# Side-chain replacements in a nanobody against anthranilate phosphoribosyltransferase

The target is anthranilate phosphoribosyltransferase from Campylobacterales.

Target sequence, possibly a single domain: MEELDIIKRVFLLAIAKREEGESMQTTIESLVNTGMFDMNEAKQVLEELRASKHIVGDNLSMMGVMVANQAEQEFKQ

Starting nanobody, numbered sequentially like the target: QLQLVESGGGLVQAGGSMRLSCAASRNIGFFIMGWHRQAPGKQRELVAKITGDTEDYADSVKGRFTISRDNTKNTVYLQMNSLKVEDTAVYYCAALDFLELPPYWGQGTQVTVSS

This is the structural model for those sequences.
Amino acid sequence: MEELDIIKRVFLLAIAKREEGESMQTTIESLVNTGMFDMNEAKQVLEELRASKHIVGDNLSMMGVMVANQAEQEFKQ
Amino acid sequence: QLQLVESGGGLVQAGGSMRLSCAASRNIGFFIMGWHRQAPGKQRELVAKITGDTEDYADSVKGRFTISRDNTKNTVYLQMNSLKVEDTAVYYCAALDFLELPPYWGQGTQVTVSS
């Protein structure tokens, strides 16, 4: 019911697949550069993911990793 | 790989209506799907996007354009009503599959609105 929406799952997967040493800010900028988001939208999504504890600090939580993995499986099919 | 093919563009008089289609080569249910446009001399801009059940529109088209999708046909539509000359542009379908950044883009379809 209160499942993460598609946008949040895309963000978590982006963070999970970022290059080593890449900041979360750089990852967010890459998402905005797709043309599908503006920076305010991206910051709001990040804020919500931190509030729901899918992101802790600059990293995914275990819950965040689990959601990203599930999203990857769904996006492949 | 995902392939996107736009259709439905053409010439239309101001005040008229037109429906664009974007056929996808596979299931698009979990993609963020969008329509962008690029008018001569201008930057490409997002016109509408659909994420799950949520529709978002640029202010310039709100109330006139409707994005929708039919997942059984793997197709996204853009219904354009009350067309204005300033809507003249090449319209591109885009799909964001995070596994394969950058987004997938179609080839574009020309929409020309005459006065």

All structures and effects on binding described here are inferred by computation, not observed by experiment.

1. The first trial makes K49Y in CDR2, where the binder's lysine forms a salt bridge with target Glu41 and a hydrogen bond to the backbone of target Met36. Predicted binding is reduced, and the starting design remains the parent. The variant cannot be placed reliably on the target, but losing the charge that pairs with Glu41 is a likely cause.

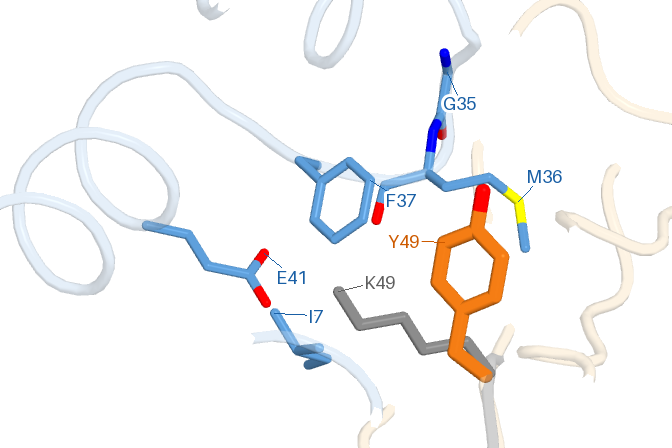
K49Y overlaid on the parent's pose near target Met36 and Glu41, with the old side chain gray, the new one orange and target residues blue. In every panel, a dashed line is a polar contact in that particular model; the text counts only contacts that most of the models share.

2. T51I/P103A replaces a CDR2 threonine lying against target Ile7 and a CDR3 proline resting on target Thr34. The pair is predicted to be tolerated without benefit and is not kept. Binder Ile51 reaches both Ile6 and Ile7 of the target, while Ala103 only grazes Thr34 and binder Leu96 loses target Phe37. Gains and losses in packing may cancel.

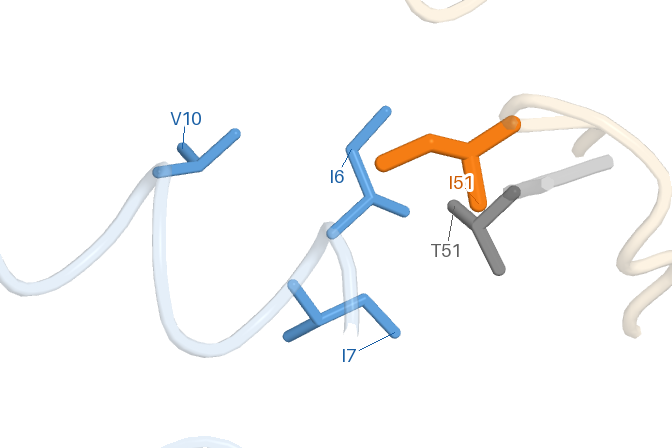
T51I beside target Ile6, Ile7 and Val10.

3. K49H/T51I changes the lysine that links to target Met36 and Glu41, along with the threonine on target Ile7. The variant scores below the parent, and its binding geometry is uncertain. Since T51I appears harmless in trial 2, suspicion falls on the histidine, which is shorter than lysine and, like tyrosine, mostly uncharged at neutral pH.

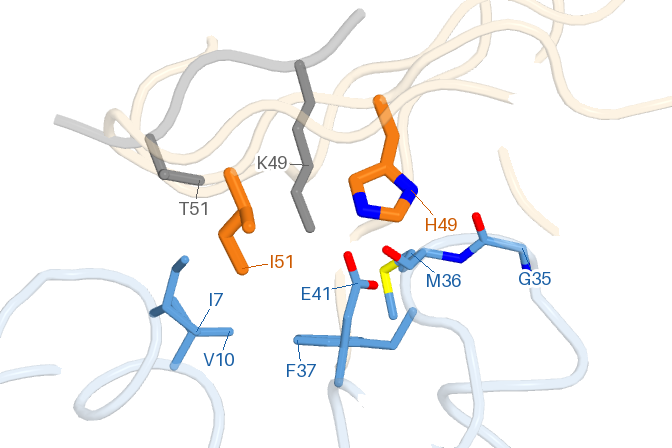
K49H/T51I with target Ile7, Met36 and Glu41.

4. I32T/P103E alters a CDR1 isoleucine touching target Ile7, Met36 and Phe37, and the proline on target Thr34. This is expected to be a weaker binder. No dependable model of the complex emerges. Both replacements add polarity where nonpolar side chains had packed, so either could be responsible.

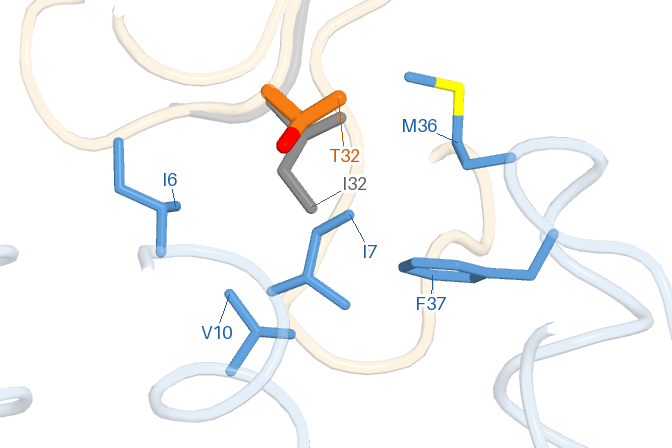
I32T superimposed on the parent's pose, near target Ile7, Met36 and Phe37.

5. F30Y/L99Y puts tyrosines in place of binder Phe30, which contacts target Phe75, and binder Leu99, which contacts target Glu72, Phe75 and Lys76. Predicted binding is essentially unchanged, and the parent stays. The old contacts persist, and Tyr99 adds packing with target Leu13 and hydrogen bonds to the backbone of Glu72 and Lys76. The new bonds may only repay the cost of taking polar groups out of water.

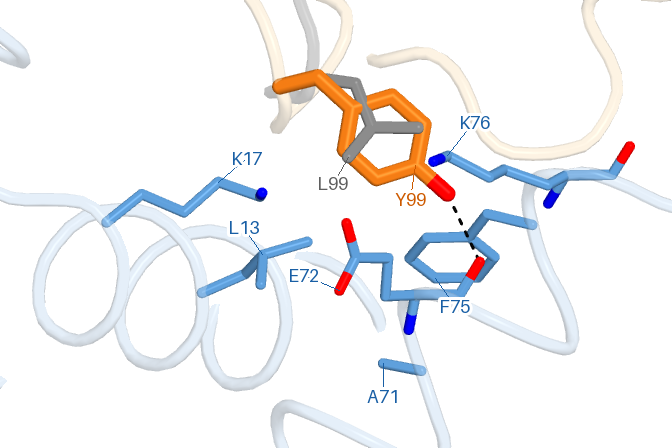
L99Y among target Leu13, Glu72, Phe75 and Lys76.

6. L99A/P103V changes two CDR3 residues, the leucine against target Glu72, Phe75 and Lys76 and the proline against target Thr34. The pair is expected to enhance affinity greatly, and the variant becomes the parent. Ala99 still touches Phe75, and its backbone now hydrogen-bonds to target Lys17. Val103 keeps Thr34, binder Leu101 gains target Ala14, and binder Ile32 loses target Met36. A smaller side chain and release from the proline ring may let the loop settle better, though their contributions cannot be separated.

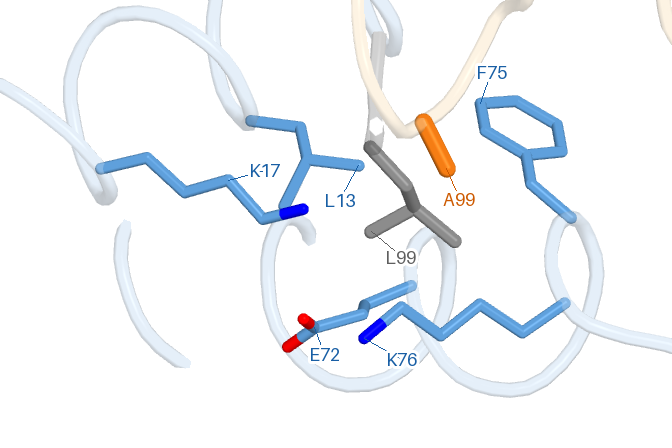
L99A with target Lys17, Glu72, Phe75 and Lys76.

7. I32W/L101I acts on binder Ile32, now resting on target Phe37, and CDR3 Leu101, which meets target Ala14 and Leu31. The change is predicted to be severely damaging. With no trustworthy pose, the explanation is tentative: tryptophan may be too large for the site, and isoleucine branches closer to the backbone than leucine does.

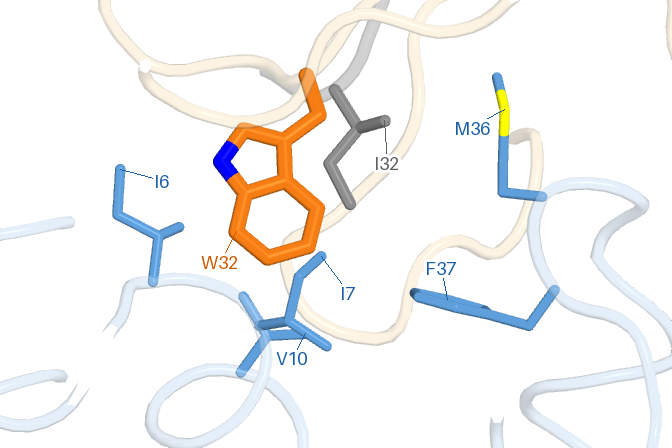
I32W laid onto the parent's pose beside target Ile7, Met36 and Phe37.

8. F30N alone replaces the CDR1 ring that lies against target Glu74 and Phe75. Predicted binding is improved, and the replacement is carried forward. Asn30 stays against Phe75 and hydrogen-bonds to the backbone of target Phe75 and Gln77, although binder Leu101 loses target Ala14. The backbone at the end of the target chain seems better served by a short amide than by phenylalanine or tyrosine.

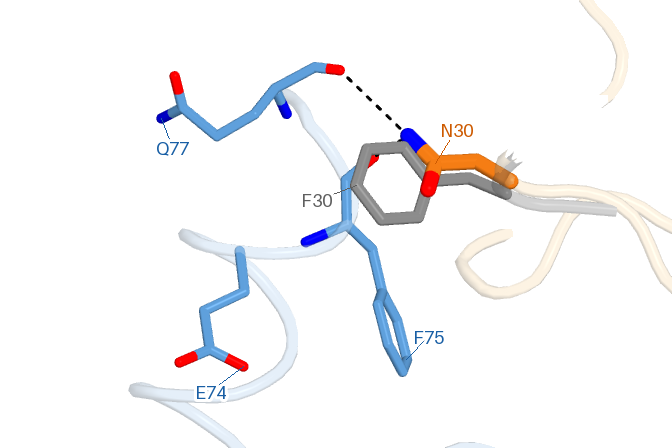
F30N next to target Glu74, Phe75 and Gln77.

9. F98E/A99V replaces the CDR3 phenylalanine touching target Ile6, Val10 and Phe75, and the alanine that meets target Lys17 and Phe75. The variant scores far below the parent. Val99 preserves the alanine's contacts, whereas Glu98 loses Ile6 and remains against Val10 and Phe75. Holding a carboxylate against these hydrophobic residues is probably costly.

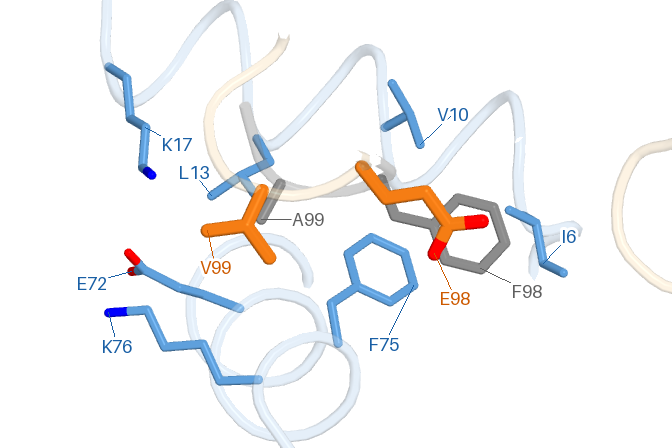
F98E/A99V with target Ile6, Val10, Lys17 and Phe75.

10. F98E is next made by itself, at the same contact with target Ile6, Val10 and Phe75. It is expected to reduce affinity sharply, and the model settles on no clear arrangement. Glutamate is thus sufficient for a large predicted loss, which leaves the effect of A99V unknown.

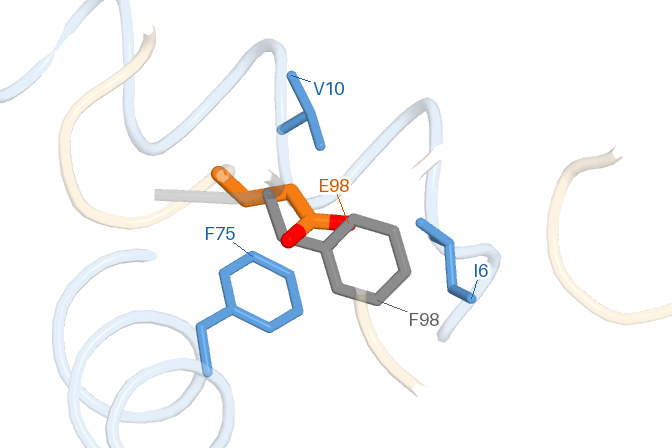
F98E beside target Ile6, Val10 and Phe75.

11. F98Q/E100T changes that phenylalanine together with binder Glu100, which only brushes target Lys17. The pair is predicted to be advantageous and enters the parent. Gln98 keeps target Ile6, Val10 and Phe75, and Thr100 remains marginal. Binder Ile32 regains target Met36, and binder Leu101 regains target Ala14. Glutamine resembles glutamate in shape but is neutral, which points to charge as the earlier problem. The gain itself could come from either replacement.

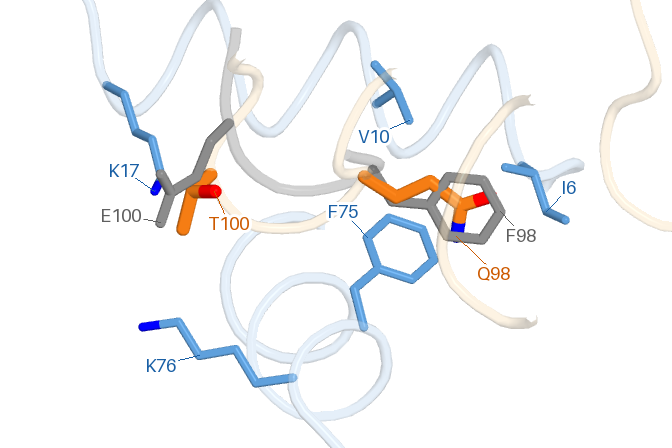
F98Q/E100T with target Ile6, Val10, Lys17 and Phe75.

12. G52S/P102E replaces a CDR2 glycine at the fringe of target Ile6 and a CDR3 proline with no lasting target contact. The variant is expected to be a stronger binder and becomes the parent. Neither new residue adds a contact, but binder Asp53 now lies against target Asp5 and Ile6 and hydrogen-bonds to the Ile6 backbone. Binder Ile32 and Thr51 lose target Met36 and Ile7, respectively. The benefit appears indirect, perhaps arising from altered loop shape.

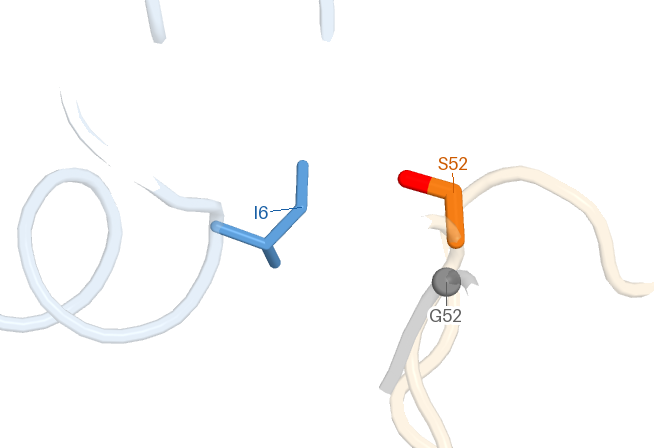
G52S near target Ile6.

13. A94V/L101I involves binder Ala94, which scarcely reaches target Met36, and the leucine on target Ala14 and Leu31. The variant scores about level with the parent and is not adopted. Binder Val94, Ile32 and Lys49 all gain packing with Met36, while Ile101 loses Leu31, possibly an even trade. The tolerance of L101I here suggests that tryptophan is the main difficulty in trial 7.

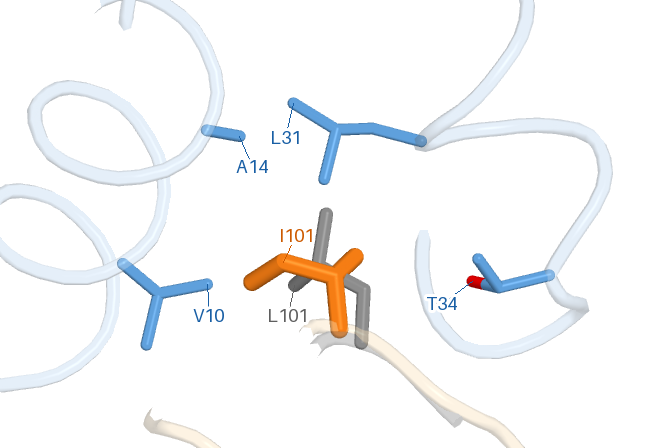
L101I between target Ala14 and Leu31.

14. L96P replaces the CDR3 leucine that spans target Thr34, Met36 and Phe37. Predicted binding is greatly reduced. Pro96 retains only Met36, and the disturbance spreads: binder Asn30 loses its hold on target Phe75, and binder Asp53 its hydrogen bond to target Ile6. Proline's shorter reach and constrained backbone probably shift the way the nanobody sits.

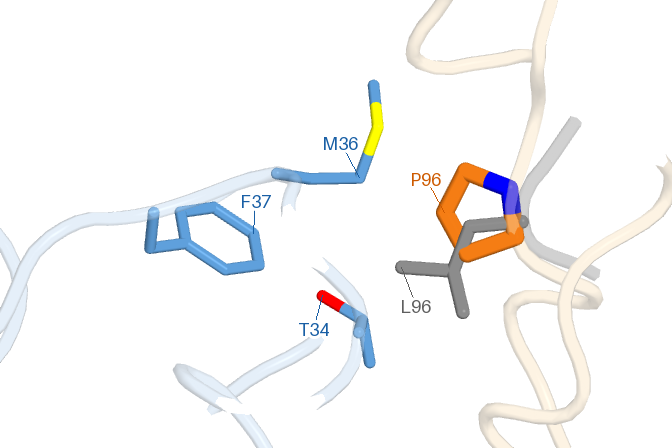
L96P with target Thr34, Met36 and Phe37.

15. A99E/V103Y changes the alanine at target Lys17 and Phe75 and the valine on target Thr34. This is expected to be a much weaker binder. Glu99 keeps the backbone hydrogen bond and adds a salt bridge with Lys17, but also approaches the like charge of target Glu72. Tyr103 stays on Thr34, while binder Ile32 trades target Phe37 for Met36. Repulsion, the bulk of tyrosine or both may outweigh the new ion pair.

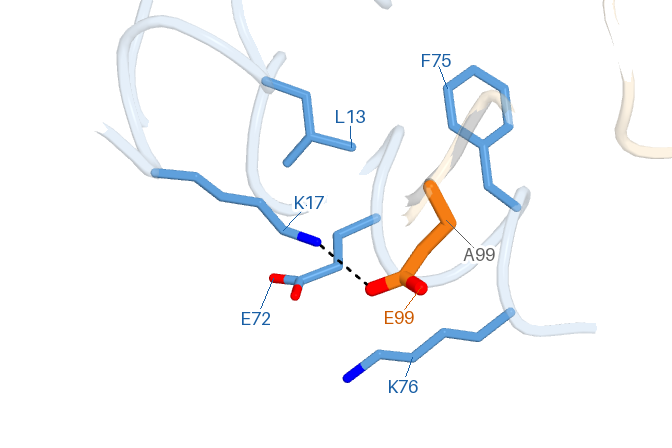
A99E among target Lys17, Glu72, Phe75 and Lys76.

16. D53P/T54Y replaces the CDR2 aspartate engaged with target Asp5 and Ile6, and a threonine that skims target Asp5 and Ile7. The pair is predicted to be damaging. Pro53 makes no persistent contact, and Tyr54 hardly reaches Asp5. Binder Thr51 moves from target Ile6 to Ile7, and binder Ile32 loses target Phe37. Losing the aspartate's packing and its hydrogen bond to the target backbone is a plausible cause.

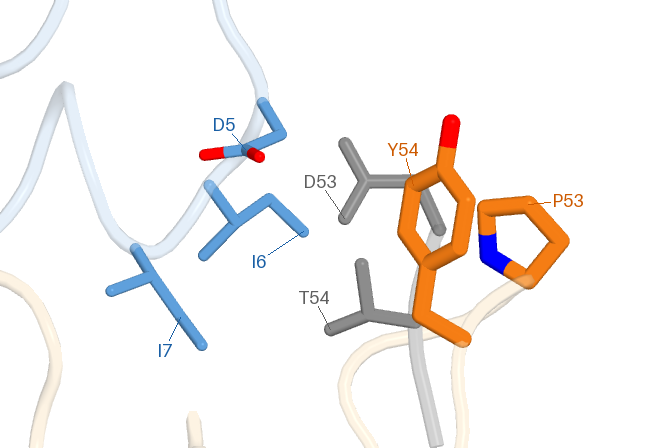
D53P/T54Y beside target Asp5, Ile6 and Ile7.

17. Q98I/V103A alters the glutamine on target Ile6, Val10 and Phe75 and the valine on target Thr34. Together they are expected to reduce affinity. Ile98 keeps the same partners, but Ala103 almost loses Thr34, and binder Asn30 no longer packs against Phe75. The loss may reflect thinner packing at these sites or a poorer fit of the branched isoleucine.

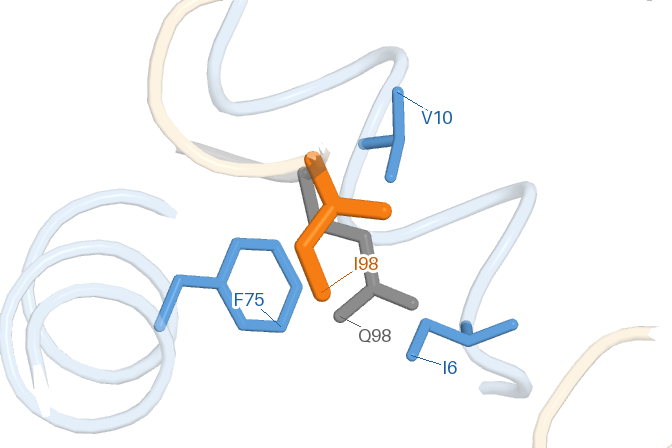
Q98I with target Ile6, Val10 and Phe75.

18. G34W/V103N replaces binder Gly34 of CDR1, in slight contact with target Met36, and the valine on target Thr34. Predicted binding is reduced by a wide margin. Trp34 covers target Thr34, Gly35 and Met36 and hydrogen-bonds to the Gly35 backbone, while Asn103 keeps Thr34. However, binder Ile32 shifts toward target Ile6, Ile7 and Val10, and both it and binder Leu96 lose target Phe37. The large ring may displace existing packing, although the polar asparagine could also contribute.

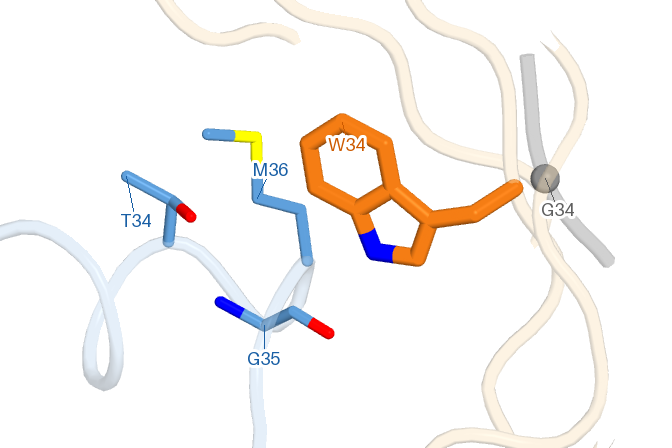
G34W against target Thr34, Gly35 and Met36.

19. N30P/T51D changes the asparagine bonded to the backbone of target Phe75 and Gln77, and the threonine now on target Ile6. The variant scores far below the parent and has no well-defined pose. Proline cannot reproduce the amide's hydrogen bonds, and aspartate would bring charge to a nonpolar contact, so either may account for the loss.

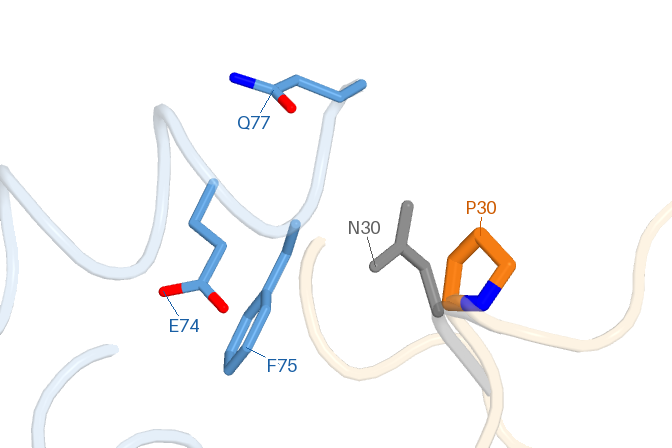
N30P overlaid on the parent's pose near target Glu74, Phe75 and Gln77.

The best design overall is the parent established in trial 12. It carries F30N/G52S/F98Q/L99A/E100T/P102E/P103V, has a confidently modelled interface, and is expected to be a far stronger binder than the starting nanobody.

Final sequence: QLQLVESGGGLVQAGGSMRLSCAASRNIGNFIMGWHRQAPGKQRELVAKITSDTEDYADSVKGRFTISRDNTKNTVYLQMNSLKVEDTAVYYCAALDQATLEVYWGQGTQVTVSS

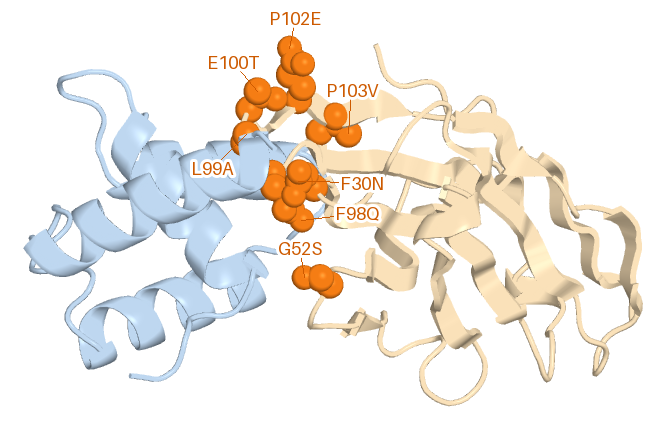
The whole final complex, with the target pale blue, the binder pale orange and side chains that differ from the start as orange spheres.

The predictions favor a binder that covers the target's Thr34 to Phe37 loop with medium-sized nonpolar side chains, supplied here by Ile32, Leu96, Val103 and framework Leu46. In CDR3 they favor neutral Gln98 against target Ile6, Val10 and Phe75, small Ala99 with its backbone bonded to target Lys17, and an aliphatic residue at 101 beside target Ala14. Binder Ser52, Thr100 and Glu102 accompany predicted gains with little direct contact, and their individual value is unresolved.

Three polar side chains complete the favored interface. Binder Lys49 pairs with target Glu41 and bonds to the backbone of target Met36, binder Asn30 bonds to the backbone of target Phe75 and Gln77, and binder Asp53 bonds to that of target Ile6.

The predictions most clearly disfavor tyrosine at binder position 49, proline at 96 and glutamate at 98. With less certainty, because the evidence comes from paired replacements, they also disfavor tryptophan at 32 or 34, proline at 30 or 53, negative charge at 51 or 99, and bulky or polar residues at 103.